The target was a DUF6508 domain-containing protein from Actinomycetes, possibly a single domain of it. Its binding site combined charged and aromatic residues on helices with neighbouring loops.

Target sequence: MPDATWLEAFEAADALTAEDRDFAWGGGQKTESGAIQMPYPAYSDRVRQLYRSLPGASIDWMKWMRGNPLLSDPSLLTAAPIADAARLATVYTRGERFNDGVFGHALQDGSIDAIVGRLRTWFESER

Starting nanobody: EVQLVESGGGLVQPGGSLTLSCAASGSISLISSFAWYRQAPGKKRELVAGIYGNGSTYYMDSVKGRFTISRDNAKNSVYLQMNSLRAEDTAVYYCAAPEKTDMDTYVIYWGQGTLVTVSS

A model of the two together, with the target as the first chain:
């Protein structure tokens, strides 16, 4: 990937505020029938930008995540292969399409920060 | 394409109970949340209860403590246990499955509905 793509992810992460990380749950979005949608995570523009800028891995992410210690202890990324950072990012970004709020909770518990940190170390020191 | 088929509706006396069922089939890989809506004659369709992929639930205020939403992922089925039924619960009940196509974009699939009538 070109350097500008990686820098975009780092800039998006650096732009996040405490308020961005403490996302709220919005209520009801009307459909054409007038129904109110279930509560959903109200992510800020900055959070959405980071979400879209993270790398994806071309894997069966649901199979990869089963029993993987990186999901319960993201500090293990520090010594992990760079591909595991992309795989873990894929779990949270594709998982958000499947489960409302999973990306936001990964922001709150430090998992996204660990992913970005591992990517920075690779970008600056290992590639 | 997602298909949702409701069953379990019927006639029940006030204070009675019913269990509604919804069987989901088709391309359901991106469907992790389910909901029950209802529509009484002459009224707008309203959200009754929902269940997220992580198992957490949502209820409209007037049904809290009386209705319970649950799911059986092995059968791709969703249930609404309705207790202490009242005349105002009379409606066509719809199973719904919101599909998330982006971080904040949803398409809602609907069943055809099952009629619940609460009358003495």
């Amino acid at each position: 990937m070109p350097d500008a793509t990686w820098l975009e992810a780092f800039e998006a992460a650096d732009a996040l505020t405490a308020e961005d990380r403490d996302f709220a749950w919005g209520g009801g979005q009307k459909t054409e029938s007038g129904a109110i949608q279930m509560p959903y995570p109200a992510y800020s523009d900055r959070v959405r930008q980071l979400y879209r800028s993270l790398p994806g891995a071309s894997i069966d992410w649901m199979k990869w995540m089963r029993g993987n210690p990186l999901l319960s202890d993201p500090s293990l990324l520090t010594a992990a292969p760079i591909a595991d950072a992309a795989r873990l990012a894929t779990v949270y970004t594709r998982g958000e399409r499947f489960n409302d709020g999973v990306f936001g909770h990964a922001l709150q518990d430090g998992s996204i920060d660990a992913i970005v940190g591992r990517l920075r170390t690779w970008f600056e020191s290992e590639r | 394409e997602v298909q949702l088929v409701e069953s379990g509706g019927g006639l029940v006396q006030p204070g009675g109970s019913l269990t509604l069922s919804c069987a989901a089939s088709g391309s359901i890989s991106l469907i992790s949340s389910f909901a029950w809506y209802r529509q009484a004659p002459g009224k707008k369709r309203e959200l009754v209860a929902g269940i997220y992929g992580n198992g957490s639930t949502y209820y409209m205020d007037s049904v809290k403590g009386r209705f319970t939403i649950s799911r059986d992922n092995a059968k791709n089925s969703v249930y609404l246990q309705m207790n202490s039924l009242r005349a105002e619960d009379t409606a066509v009940y719809y199973c719904a499955a919101p599909e998330k196509t982006d971080m904040d974009t949803y398409v809602i699939y609907w069943g055809q509905g099952t009629l619940v009538t609460v009358s003495s």

All structures and binding effects described here were predicted, not measured. Numbering is sequential along each chain rather than by an antibody scheme. Every mutation was made in the binder, on the best design so far, called the template.

## Trial 1

Serine 32 to glycine, threonine 101 to proline and methionine 103 to isoleucine came first. Ser32 had hydrogen-bonded to the target's Phe98 backbone, Thr101 had grazed its Arg97, and Met103 had rested against its Tyr43, Arg48 and Tyr51. Introducing these gave essentially no shift in predicted binding.

Ile103 kept methionine's partners, Gly32 lost the hydrogen bond, and binder Asp104 gained a salt bridge to target Arg52. Loss and gain may have cancelled, and the template stayed.

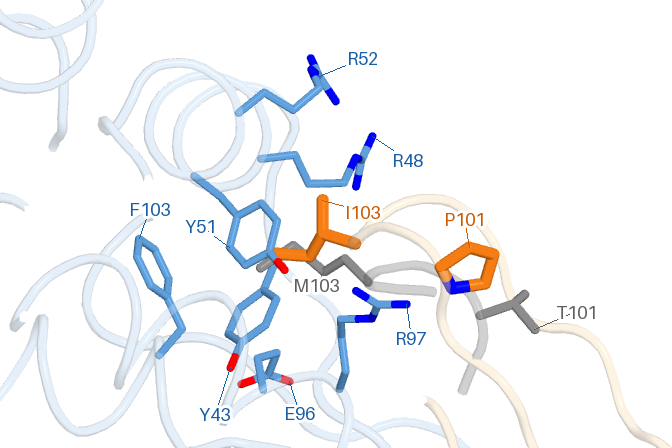
Methionine 103 to isoleucine and threonine 101 to proline (old side chains gray, new orange), with target Tyr43, Arg48, Tyr51 and Arg97 (blue). The close-ups each come from a single predicted structure, whose polar contacts are dashed; the text counts only contacts that most of the models share.

## Trial 2

This trial combined isoleucine 28 to valine, asparagine 54 to serine, threonine 101 to leucine and tyrosine 106 to arginine. Only Tyr106 had been closely engaged, lying against target Gln37 and hydrogen-bonding to target Asp100. The mutations weakened predicted affinity.

No reliable binding mode emerged, perhaps because the tyrosine's contacts were removed.

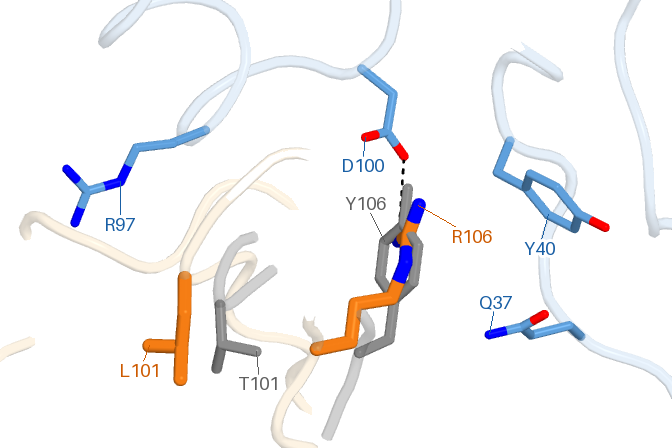
Tyrosine 106 to arginine and threonine 101 to leucine, with target Gln37, Arg97 and Asp100.

## Trial 3

The mutations were isoleucine 31 to phenylalanine, phenylalanine 34 to threonine, aspartate 102 to tyrosine and isoleucine 108 to asparagine. The first two sites had only brushed the target; Asp102 had paired with its Arg52, and Ile108 had contacted its Thr31. Assessed computationally, the binder underperformed the template.

Its placement was uncertain. Losing the salt bridge was one possible cause.

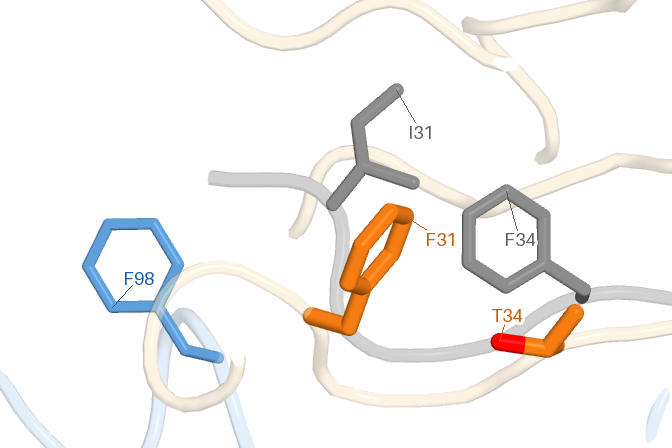
Isoleucine 31 to phenylalanine and phenylalanine 34 to threonine, with target Phe98.

## Trial 4

Methionine 103 to valine shortened the CDR3 side chain lying against target Tyr43, Arg48 and Tyr51. The variant was predicted to be about as good a binder as the template, which was retained.

Val103 reached the same residues, suggesting that a smaller hydrophobic group sufficed. Binder Asp104 gained a salt bridge to target Arg52, while binder Lys100 lost its hydrogen bond to the target's Glu96 backbone.

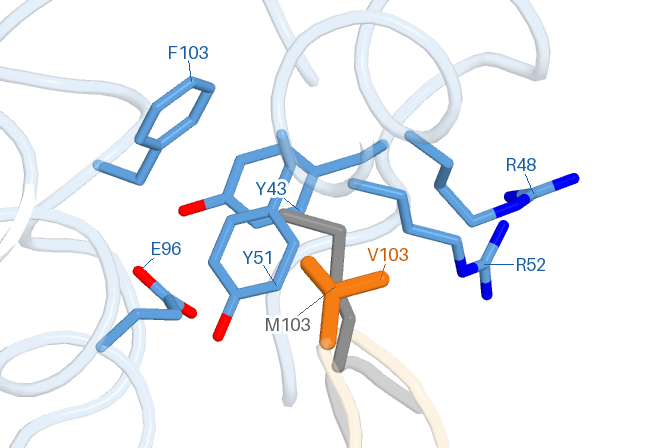
Methionine 103 to valine, with target Tyr43, Arg48 and Tyr51.

## Trial 5

Phenylalanine 34 to tyrosine and glycine 53 to serine accompanied tyrosine 106 to arginine. Phe34 had skimmed target Met38 and Gly53 target Asn99, while Tyr106 had bonded to target Asp100. Under these mutations, the modelled interface became weaker.

No dependable complex was found. Arginine can pair with aspartate, but may have replaced the aromatic ring poorly.

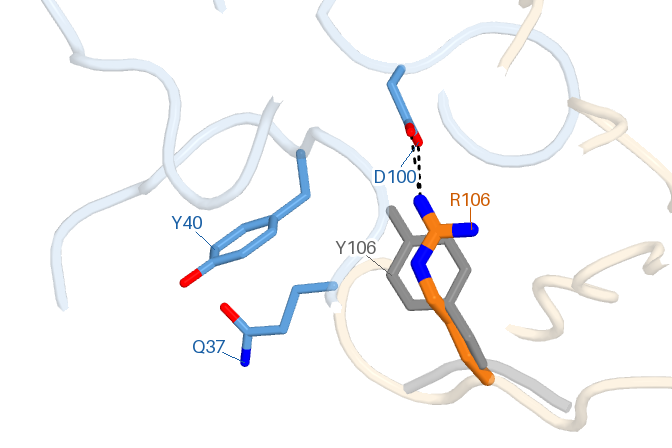
Tyrosine 106 to arginine, with target Gln37, Tyr40 and Asp100.

## Trial 6

Glycine 53 to leucine, methionine 103 to tyrosine and tyrosine 106 to asparagine altered residues beside target Asn99, Tyr51 and Asp100, respectively. Introducing them brought a decline in predicted binding.

The binder's position was unresolved, so crowding at 53 or 103 could not be distinguished from lost packing at 106.

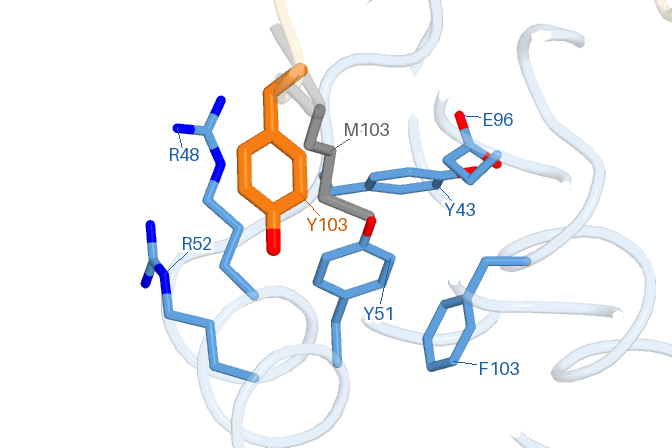
Methionine 103 to tyrosine, with target Tyr43, Arg48 and Tyr51.

## Trial 7

Next came phenylalanine 34 to methionine, tyrosine 52 to methionine and tyrosine 106 to arginine. In CDR2, Tyr52 had leaned on target Met38 and hydrogen-bonded to the target's Pro39 backbone. The combination lowered computed affinity.

No trustworthy arrangement resulted. Methionine lacks tyrosine's hydroxyl, which may have mattered. Every variant lacking Tyr106 had now fallen behind, although none changed it alone.

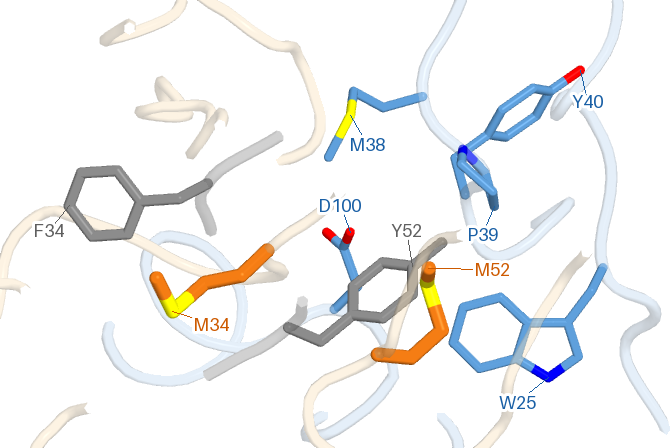
Tyrosine 52 to methionine and phenylalanine 34 to methionine, with target Met38 and Pro39.

## Trial 8

Serine 32 to glycine and methionine 103 to isoleucine returned, with asparagine 54 to tyrosine. Asn54, in CDR2, had scarcely reached target Asn99. In the predictions, this binder far outperformed the template and replaced it.

Tyr54 lay against target Asn99 and His105 and hydrogen-bonded to the target's Asp100 backbone, while binder Ser33 bonded to target Asn99. The other mutations had appeared in the neutral first trial, so tyrosine's longer reach was a plausible explanation, though it was not isolated.

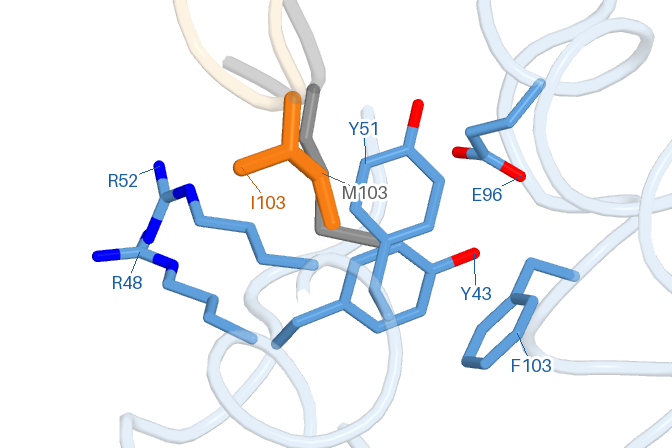
Methionine 103 to isoleucine, with target Tyr43, Arg48 and Tyr51.

## Trial 9

CDR2 received glycine 50 to asparagine, tyrosine 54 to alanine and tyrosine 58 to leucine. Gly50 had grazed target Met38, Tyr54 had covered target Asn99, and Tyr58 had met target Pro39. The variant was predicted to be a far worse binder than the template.

It could not be placed confidently, possibly because aromatic packing was lost.

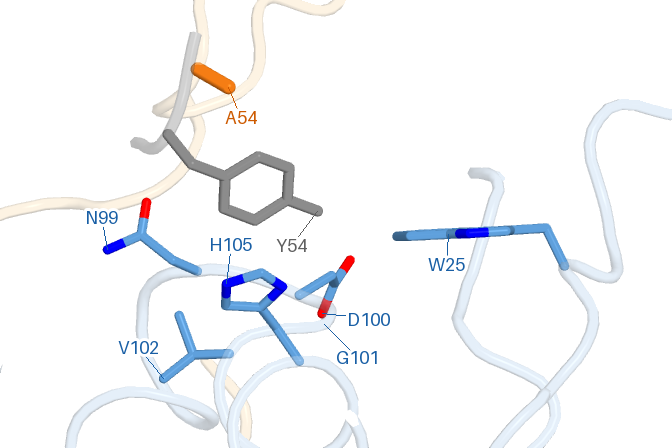
Tyrosine 54 to alanine, with target Asn99, Asp100 and His105.

## Trial 10

This trial joined isoleucine 28 to tyrosine, leucine 30 to tryptophan, isoleucine 51 to phenylalanine and tyrosine 52 to leucine. Ile28 had contacted target Phe98, and Tyr52 target Trp25, Met38, Pro39 and Asp100; the others were peripheral. With these mutations, the computed interface became much weaker.

No clear binding mode remained. Either the added bulk or the loss of Tyr52 could have been responsible.

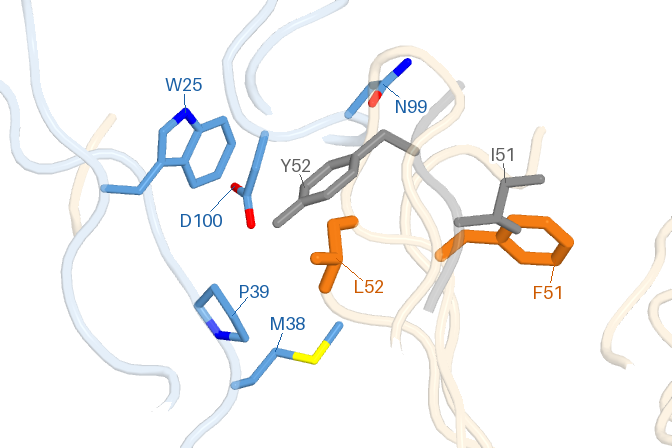
Tyrosine 52 to leucine and isoleucine 51 to phenylalanine, with target Trp25, Met38 and Pro39.

## Trial 11

The mutations were isoleucine 28 to valine, leucine 30 to glycine, glycine 32 to serine and tyrosine 54 to aspartate. The main contacts involved had been Ile28 with target Phe98, and Tyr54 with target Asn99, Asp100 and His105. Introducing the set produced a steep decline in predicted binding.

The complex was uncertain, but an aspartate near target Asp100 might have traded packing for charge repulsion.

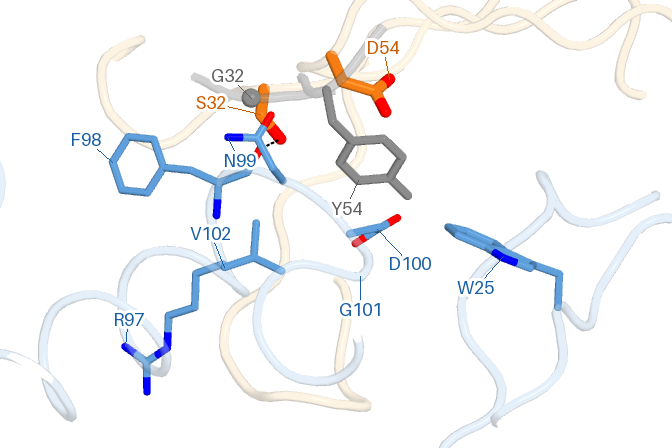
Tyrosine 54 to aspartate and glycine 32 to serine, with target Phe98, Asn99 and Asp100.

## Trial 12

Leucine 30 to serine changed a CDR1 residue that had only brushed target Arg66. It improved predicted affinity and entered the template.

Ser30 made no lasting contact, although binder Tyr54 now packed against target Asp100. A small polar residue may have suited this edge position, but the contacts did not fully explain the gain.

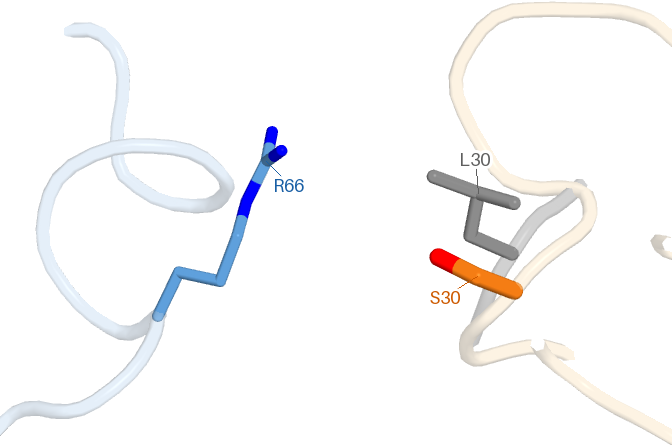
Leucine 30 to serine, with target Arg66.

## Trial 13

Alanine 35 to isoleucine enlarged a side chain resting on target Met38. As modelled, the binder performed much like the template, and alanine was kept.

Ile35 still met Met38, but packing was lost elsewhere, including that of binder Tyr37 against target Ile36. The extra bulk apparently offered no net benefit.

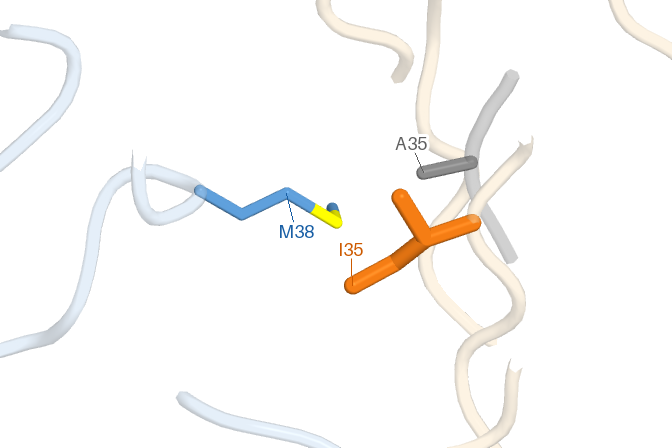
Alanine 35 to isoleucine, with target Met38.

## Trial 14

Isoleucine 28 to valine was combined with proline 98 to isoleucine, threonine 101 to proline and valine 107 to lysine. Ile28 had contacted target Met62 and Phe98. In CDR3, Pro98 had skimmed target Met38, Arg97 and Phe98, while Thr101 and Val107 lacked steady partners. The variant was predicted to be a far better binder and became the template.

Ile98 settled against target Met38, and Pro101 made a backbone hydrogen bond with target Arg97; Val28 and Lys107 had no stable contacts. Binder Gly53 and Tyr54 newly engaged target Phe98 as binder Ile31 lost contacts. Better hydrophobic packing and a proline-stiffened loop may have contributed, but no mutation was tested alone.

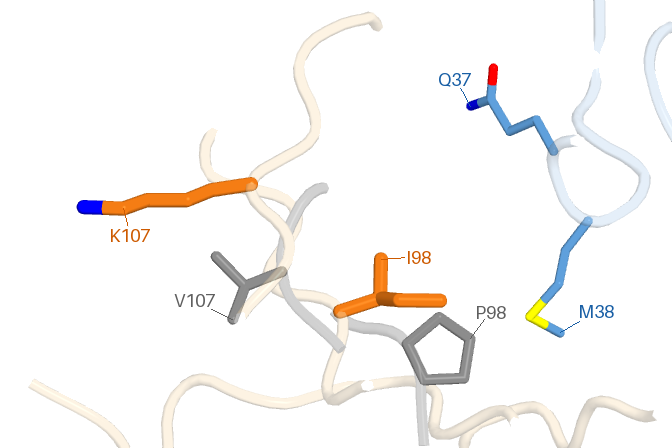
Proline 98 to isoleucine and valine 107 to lysine, with target Gln37 and Met38.

## Trial 15

Tyrosine 52 to glutamate replaced the ring that had lain against target Met38 and Asp100 and bonded to the target's Pro39 backbone. Under this mutation, the predicted interface became far weaker.

No reliable complex emerged. Glutamate probably sacrificed ring packing and the hydrogen bond, as methionine and leucine may have done, while adding negative charge near target Asp100.

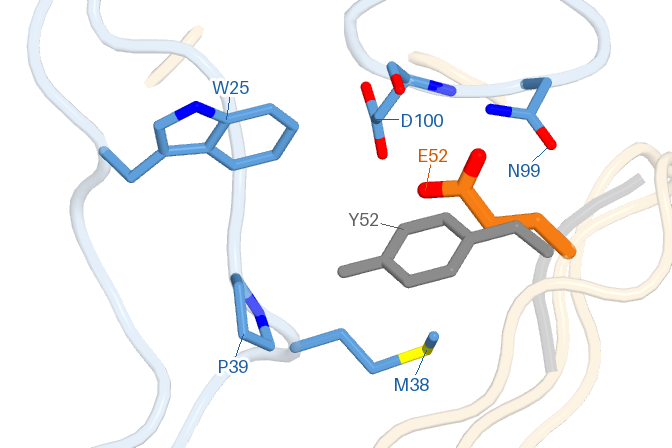
Tyrosine 52 to glutamate, laid onto the template's pose, with target Met38, Pro39 and Asp100.

## Trial 16

Tyrosine 52 to glutamate recurred with tyrosine 58 to phenylalanine and lysine 100 to glutamine. Tyr58 had hydrogen-bonded to the target's Gly28 backbone, and Lys100 had formed salt bridges with target Glu96 and Asp100. The mutations sharply weakened computed affinity.

Placement was again uncertain. Glu52 alone had caused a large drop, so the other mutations could not be judged.

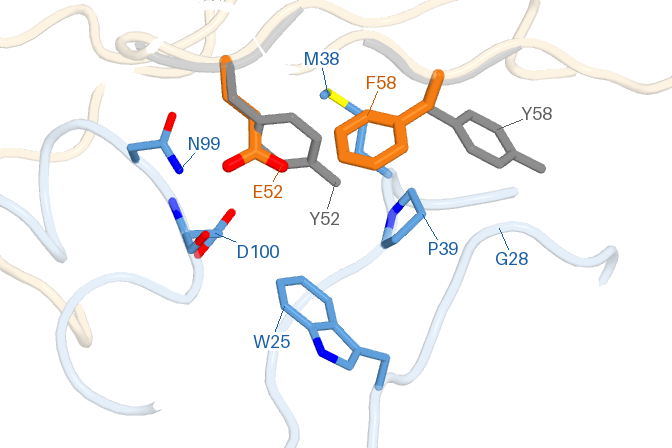
Tyrosine 52 to glutamate and tyrosine 58 to phenylalanine, laid onto the template's pose, with target Gly28, Met38 and Pro39.

## What the predictions favored

The best design came from trial 14 and was predicted to bind far better than the starting nanobody. It carried Val28, Ser30, Gly32, Tyr54, Ile98, Pro101, Ile103 and Lys107.

Final sequence: EVQLVESGGGLVQPGGSLTLSCAASGSVSSIGSFAWYRQAPGKKRELVAGIYGYGSTYYMDSVKGRFTISRDNAKNSVYLQMNSLRAEDTAVYYCAAIEKPDIDTYKIYWGQGTLVTVSS

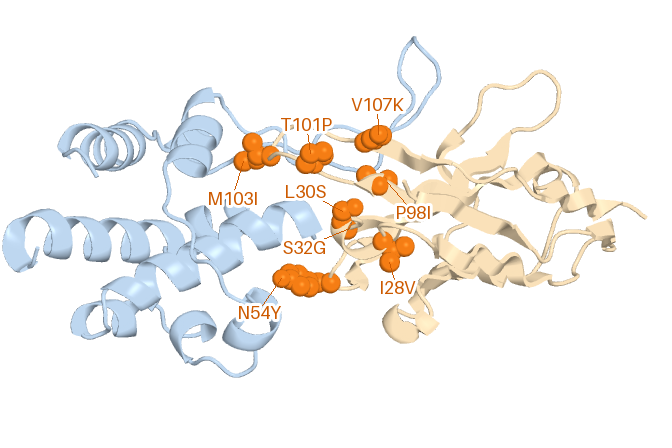
The final complex, with the target pale blue, the binder pale orange and side chains differing from the start as orange spheres.

The predictions favored surrounding target Met38 with hydrophobic groups, supplied by binder Ala35, Leu47, Tyr52 and Ile98. They also favored tyrosines, which both pack and hydrogen-bond, at binder positions 52, 54, 58 and 106, although only Tyr52 was tested alone. In CDR3, Lys100 complemented target Glu96 and Asp100, while Asp102 and Asp104 faced the target's Arg48 and Arg52 patch. Binder position 103 accepted methionine, isoleucine or valine, and position 30 preferred serine to leucine.

Extra bulk at binder position 35 brought no predicted gain. The changes to avoid were replacing the interface tyrosines and, above all, putting an acidic residue at 52, or probably 54, beside target Asp100.